Reading the interface of a nanobody designed for ribosomal protein S21

The target is 30S ribosomal protein S21, or possibly one domain of it: MSVIFNNNPFVIEKVIDLVMRERAMALSTREWKHRLAGYGYAIKETDHGQIVETLPHHVEIATLPEVMVAPRFH

The starting binder is a 121-residue nanobody: QVQLVESGGALVQPGGSLRLSCAASGFTVSTAVVRWYRQAPGKEREWVAGIAPVISSTSYEDSVEGRFTISRDDARNTVYLQMNSLKPEDTAVYYCAAVDLASPSPLEDYWGQGTQVTVSS

The site combines a helical face of the target, bearing K14, L18, R21 and Y39, with a largely hydrophobic patch around F5, Y41, V59 and I61. The binder's CDR3 loop lies along the helical face, CDR1 meets Y39, and CDR2 covers the patch. Numbering is sequential along each chain and follows no antibody scheme. All structures and effects on binding described here are computed, not measured in a laboratory.

In the first step, what does V33E + S103Q do? Binder V33 rests against target Y39, and the backbone of binder S103 hydrogen-bonds to target K14.

Prediction: The pair underperforms the starting design in silico and is dropped. No reliable bound structure emerges, so contacts cannot tell us which mutation is responsible.

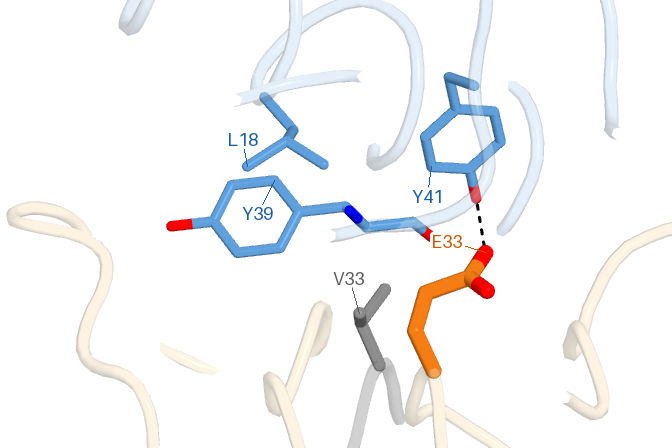
V33E near target L18, Y39 and Y41, with the old side chain gray, the new one orange and target residues blue. Dashes in these pictures mark polar contacts in a single prediction; the text follows the consensus of the predictions, so the two can differ.

Binder A102 grazes target F10, while S105 bonds through its backbone to target K14. How does A102G + S105E fare?

Prediction: Predicted affinity increases, making this the best design so far. Both contacts persist, and binder T31 and P53 now meet target V11 while L101 reaches target V15. Glycine may let the loop settle, or glutamate may suit the nearby lysine's charge. Both mutations carry forward.

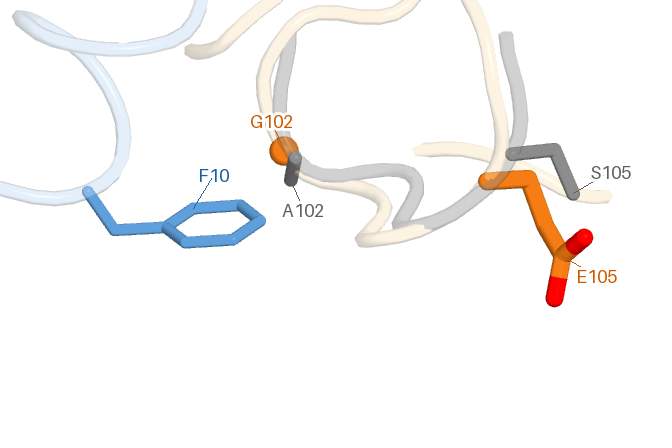
A102G + S105E, shown with target F10.

Binder R35 lies against target Y39 and hydrogen-bonds to it. What follows from R35V?

Prediction: The mutation is expected to hurt badly and is discarded. The binder can no longer be placed with confidence. Valine is probably too short to reach the tyrosine, and its side chain cannot form a hydrogen bond.

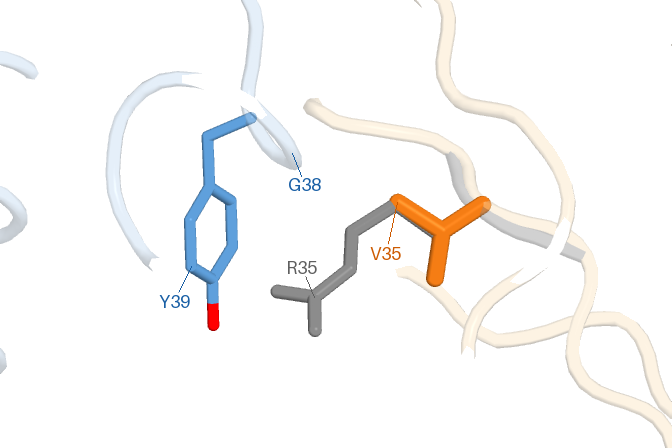
R35V laid onto the earlier design's pose, beside target G38 and Y39.

What about S57T + V99L? Binder S57 hydrogen-bonds to the target backbone at G40 and L55, and V99 only brushes target L18, R21 and Y39.

Prediction: The predicted effect is negative, so neither mutation stays. L99 presses against L18 and Y39, and binder L101 reaches target V11. T57 leans on L55 and keeps that bond but loses the one to G40. The lost bond or the added bulk may outweigh the new packing.

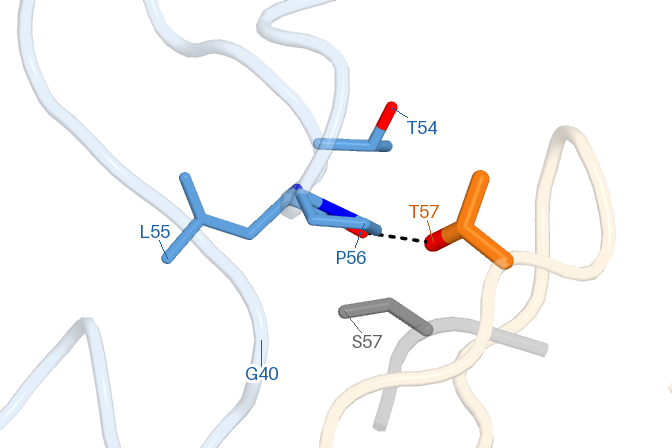
S57T among target G40, T54, L55 and P56.

Binder L101 nestles against target K14 and V15. How does the design respond to L101H?

Prediction: Predicted affinity decreases sharply, and leucine stays. There is no dependable pose to inspect, but a polar ring plausibly fits poorly against valine and the hydrocarbon stem of lysine.

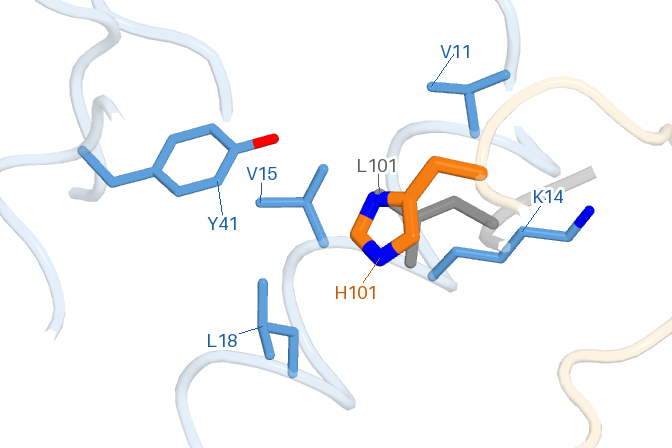
L101H with target V11, K14, V15, L18 and Y41.

Binder S103 uses its backbone to bond with target K14. What happens when S103F changes the side chain?

Prediction: The variant underperforms in silico and is set aside. The bond disappears, and the ring only skims target F10 and K14. Its bulk may shift the loop while offering little in return.

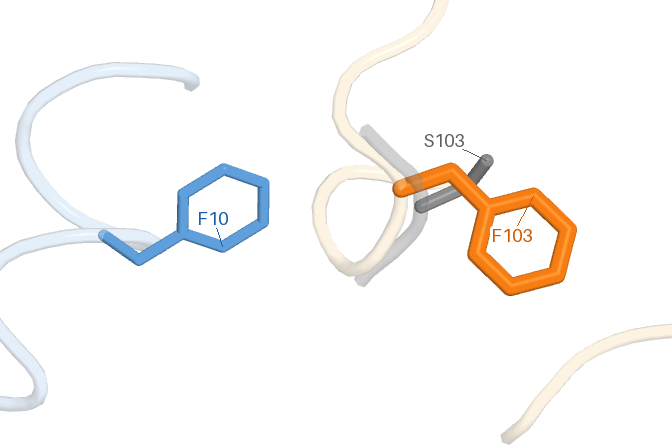
S103F beside target F10.

In CDR2, binder P53 sits against target V11. What is the effect of P53N?

Prediction: This step is predicted to diminish binding, so proline remains. N53 hydrogen-bonds to target Y41 but leaves V11, and binder A52 loses its packing against Y41. The polar contact apparently fails to replace the nonpolar fit.

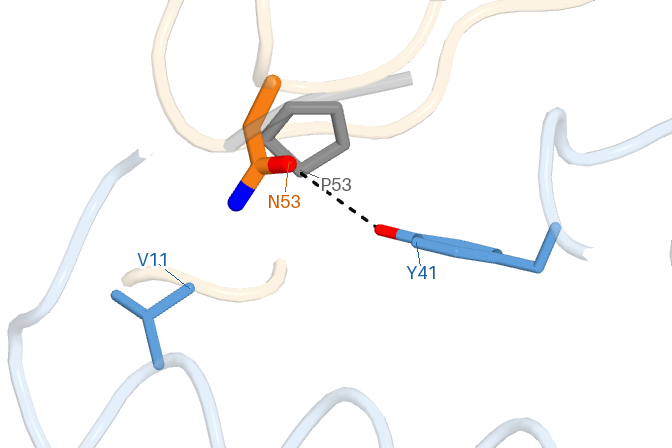
P53N with target V11 and Y41.

Binder S57 bonds to the backbone of target G40 and L55. How does the much larger side chain of S57W fare?

Prediction: It is expected to hurt and is not kept. Tryptophan covers target T54, L55 and P56 and retains the L55 bond, but not the G40 bond. Binder T31 and P53 leave target V11, and L101 leaves target V15, suggesting that the ring nudges the whole binder out of position.

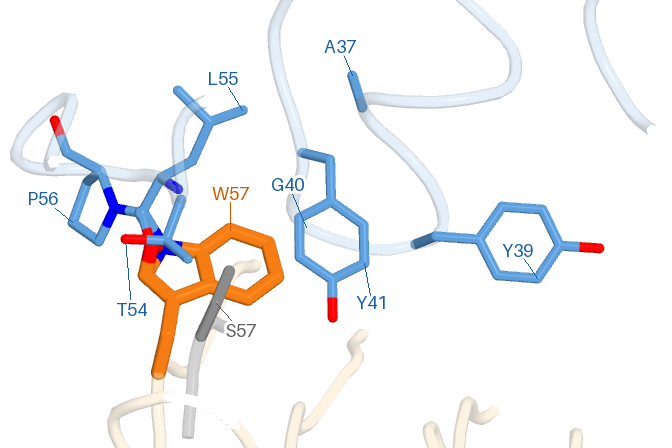
S57W near target G40, T54, L55 and P56.

And S57Y + T58K? Alongside the bonds from binder S57 to target G40 and L55, binder T58 makes a glancing contact with L55.

Prediction: Predicted affinity decreases, and the pair is dropped. Y57 touches target G40, L55 and P56 without serine's bonds, while K58 finds no stable partner. Binder T31, A52 and P53 also lose packing. Position 57 seems to suit a small hydroxyl group, although K58 may share the blame.

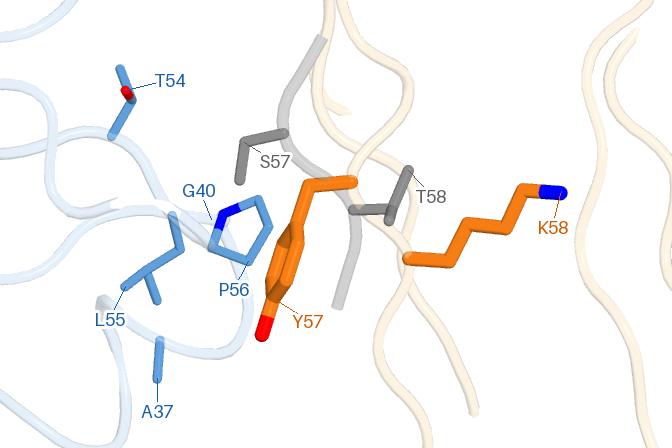
S57Y + T58K with target A37, G40, T54, L55 and P56.

Binder G102 lightly touches target F10, and L107 lies across target D17, L18 and R21. What does G102R + L107I bring?

Prediction: It underperforms the best design so far in silico and goes no further. I107 keeps the same partners, and R102 reaches target V11. Binder R35, V54 and L101 gain contacts, but T31 and P53 leave V11 and A52 leaves target Y41. That trade may be unfavorable, though it cannot be assigned to either mutation.

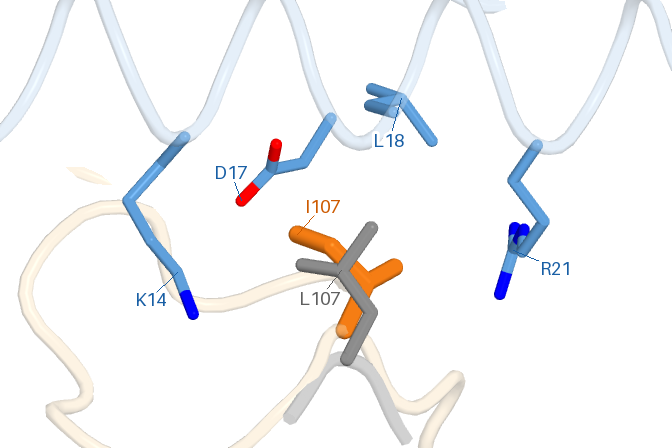
L107I against target K14, D17, L18 and R21.

What happens with R35I + T58F, given that binder R35 bonds to and rests on target Y39, and T58 just reaches target L55?

Prediction: The predicted effect is strongly negative, and both mutations are discarded. The bound arrangement is uncertain. Since R35V alone behaves similarly, losing the arginine is the likelier cause.

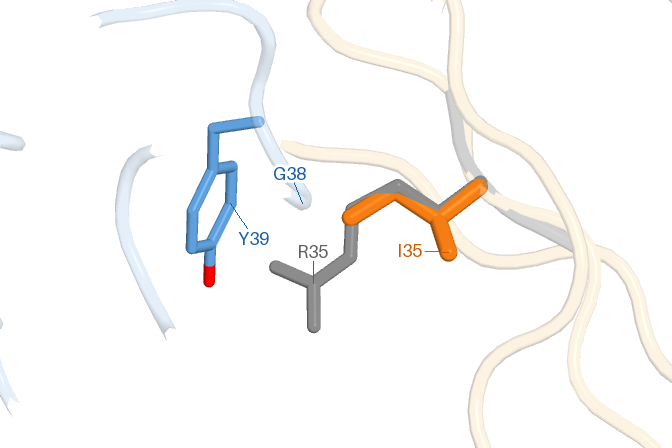
R35I overlaid on the earlier design's pose, with target G38 and Y39.

Binder L101 contacts target K14 and V15, and its neighbor G102 grazes target F10. How does L101F + G102D do?

Prediction: The pair is predicted to diminish binding greatly and is rejected. No trustworthy pose results. A rigid ring may fit poorly where leucine sits, or aspartate may restrict the loop; this step cannot separate the two.

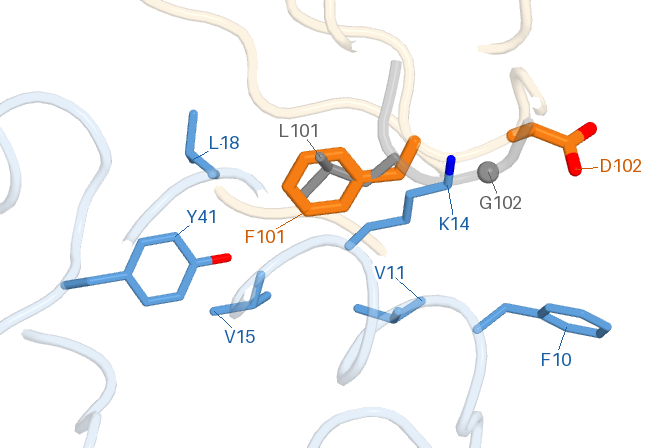
L101F + G102D near target F10, V11, K14 and V15.

Binder P53 touches target V11, while V54 tucks against target I12, T54 and I61. What comes of P53N + V54L?

Prediction: The combination is expected to hurt, so the design is unchanged. N53 has no lasting contact, and L54 merely brushes target N6 and V11. Binder T31, A52 and I55 lose contacts too. P53N is already unfavorable alone, which leaves leucine's share unclear.

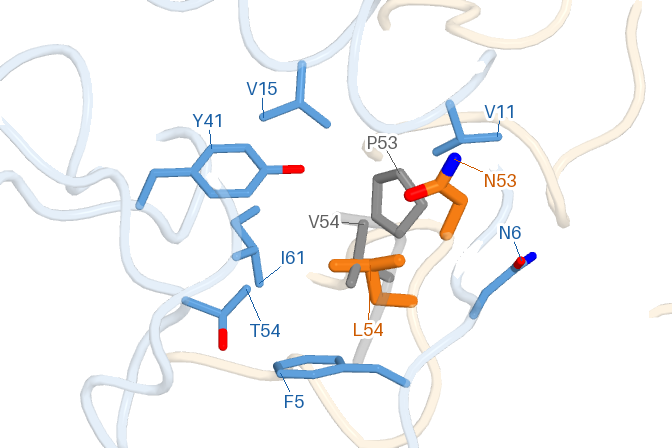
P53N + V54L with target N6, V11, Y41, T54 and I61.

Binder R35 leans on target Y39 and hydrogen-bonds to it, while binder A52 sits against target Y41. How does R35V + A52L turn out?

Prediction: The variant greatly underperforms in silico, and neither mutation carries forward. Its placement on the target is too uncertain to show new contacts. R35V alone has a similarly large effect, so the missing arginine could account for the result, and the effect of A52L remains unknown.

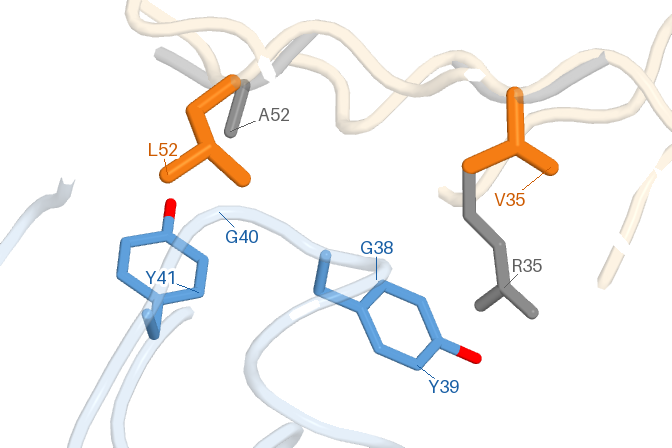
R35V + A52L laid onto the earlier design's pose, with target G38, Y39, G40 and Y41.

What if P53Y puts an aromatic ring where the binder's proline meets target V11?

Prediction: Predicted affinity decreases, and proline is retained. Tyrosine holds on to V11 and adds a hydrogen bond to target N6, but binder T31 loses V11 and L101 loses target V15. Taken with P53N, this suggests that proline's compact, rigid shape matters more than an added side-chain bond.

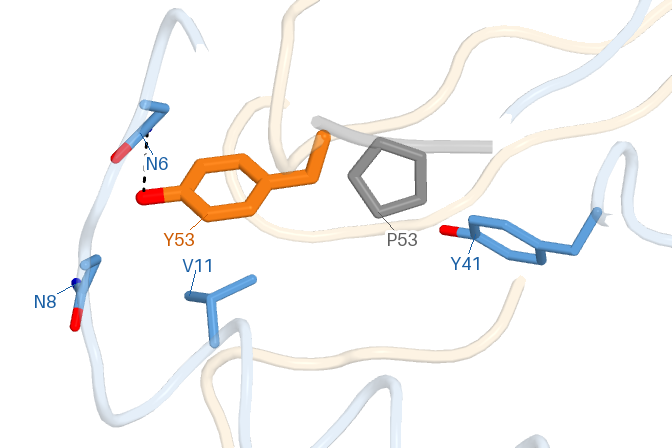
P53Y among target N6, N8, V11 and Y41.

Binder V54 fits against target I12, T54 and I61. What does V54P do?

Prediction: It is predicted to boost binding and joins the best design so far. P54 rests on target F5 and I61, and its backbone hydrogen-bonds to that of target N6. Binder T31 reaches target N8, and the backbones of P53 and G102 bond to target Y41 and N8, respectively, although S103 loses its bond to target K14. Consecutive prolines may hold CDR2 in a shape that matches the target.

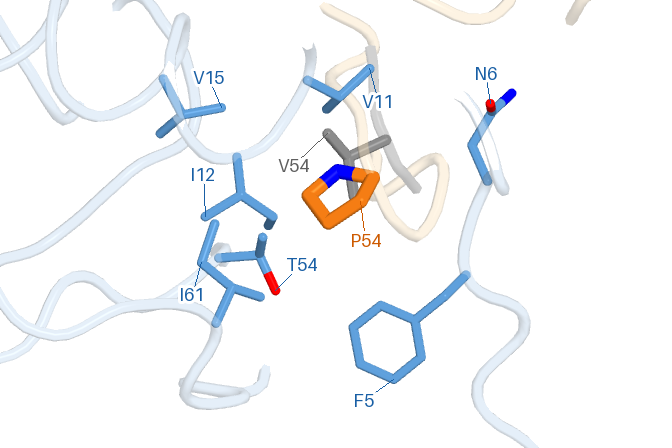
V54P with target F5, N6, I12, T54 and I61.

Binder T31 now touches target N8 and V11, and V33 lies against target Y39 and Y41. How does T31S + V33D compare?

Prediction: It outperforms the best design so far in silico and takes its place. S31 and the backbone of binder S30 hydrogen-bond to target N6, while D33 stays against Y39. Binder L101 gives up target V15 but gains a backbone bond to V11. The new bonds may explain the gain, with neither mutation isolated as the cause.

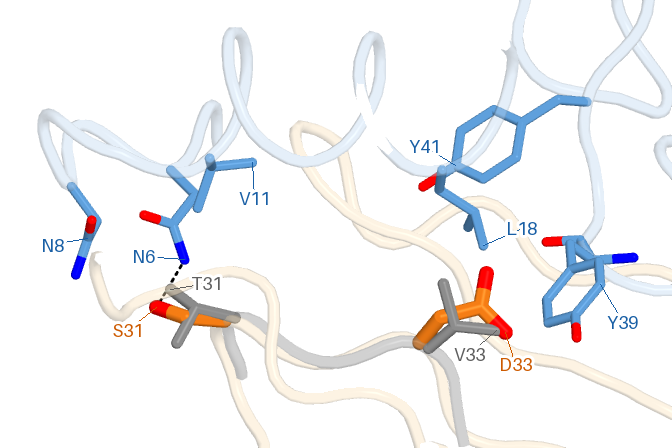
T31S + V33D near target N6, N8, V11, Y39 and Y41.

Binder P54 contacts target F5, V11, I12 and I61 and bonds to the N6 backbone, while binder I55 touches target V3, F5, T54 and V59. What does P54V + I55F do?

Prediction: Predicted affinity decreases steeply, and neither mutation is kept. V54 meets target I12, T54 and I61 without the N6 bond, and F55 keeps only F5 and V59. Binder S31, P53 and L101 lose their hydrogen bonds, which new ones from D33 and S59 apparently cannot offset. Removing the proline probably contributes, and phenylalanine may add to the cost.

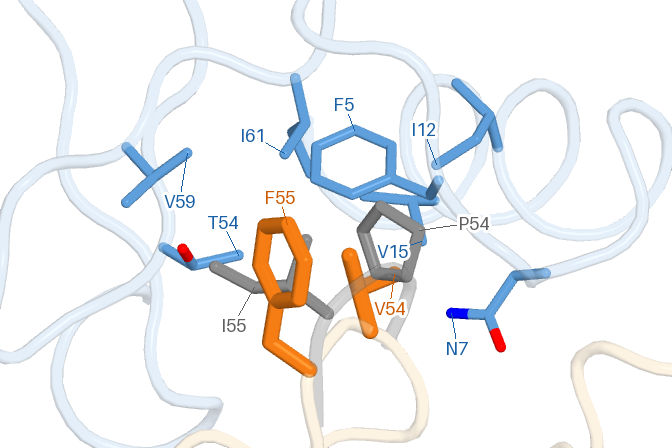
P54V + I55F with target F5, I12, T54, V59 and I61.

The best design overall carries T31S + V33D + V54P + A102G + S105E and far outperforms the start in silico, with a confidently predicted interface: QVQLVESGGALVQPGGSLRLSCAASGFTVSSADVRWYRQAPGKEREWVAGIAPPISSTSYEDSVEGRFTISRDDARNTVYLQMNSLKPEDTAVYYCAAVDLGSPEPLEDYWGQGTQVTVSS

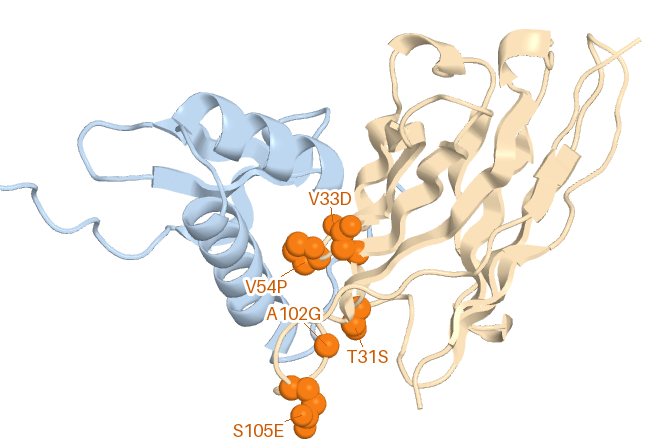
The whole final complex, with the target pale blue, the binder pale orange and side chains that differ from the start as orange spheres.

The predictions favor a binder that combines compact hydrophobic side chains with backbone hydrogen bonds. In CDR2, A52, P53, P54 and I55 cover the target patch around F5, V11, Y41, V59 and I61. Small hydroxyl groups suit binder positions 31 and 57, which end up bonded to target N6 and T54. Target Y39 calls for the long R35, with binder D33 alongside and W47 against target G38. In CDR3, the favored arrangement has leucines at 101 and 107 against target K14 and L18, backbone bonds from L101, G102 and E105, and the acidic D109 in a salt bridge with target R21.

The predictions argue against short hydrophobic replacements for binder R35, rings at 101, larger side chains at 57 or 103, and giving up either CDR2 proline. They also caution against judging a mutation by its own new contacts, since these often come at the expense of contacts elsewhere.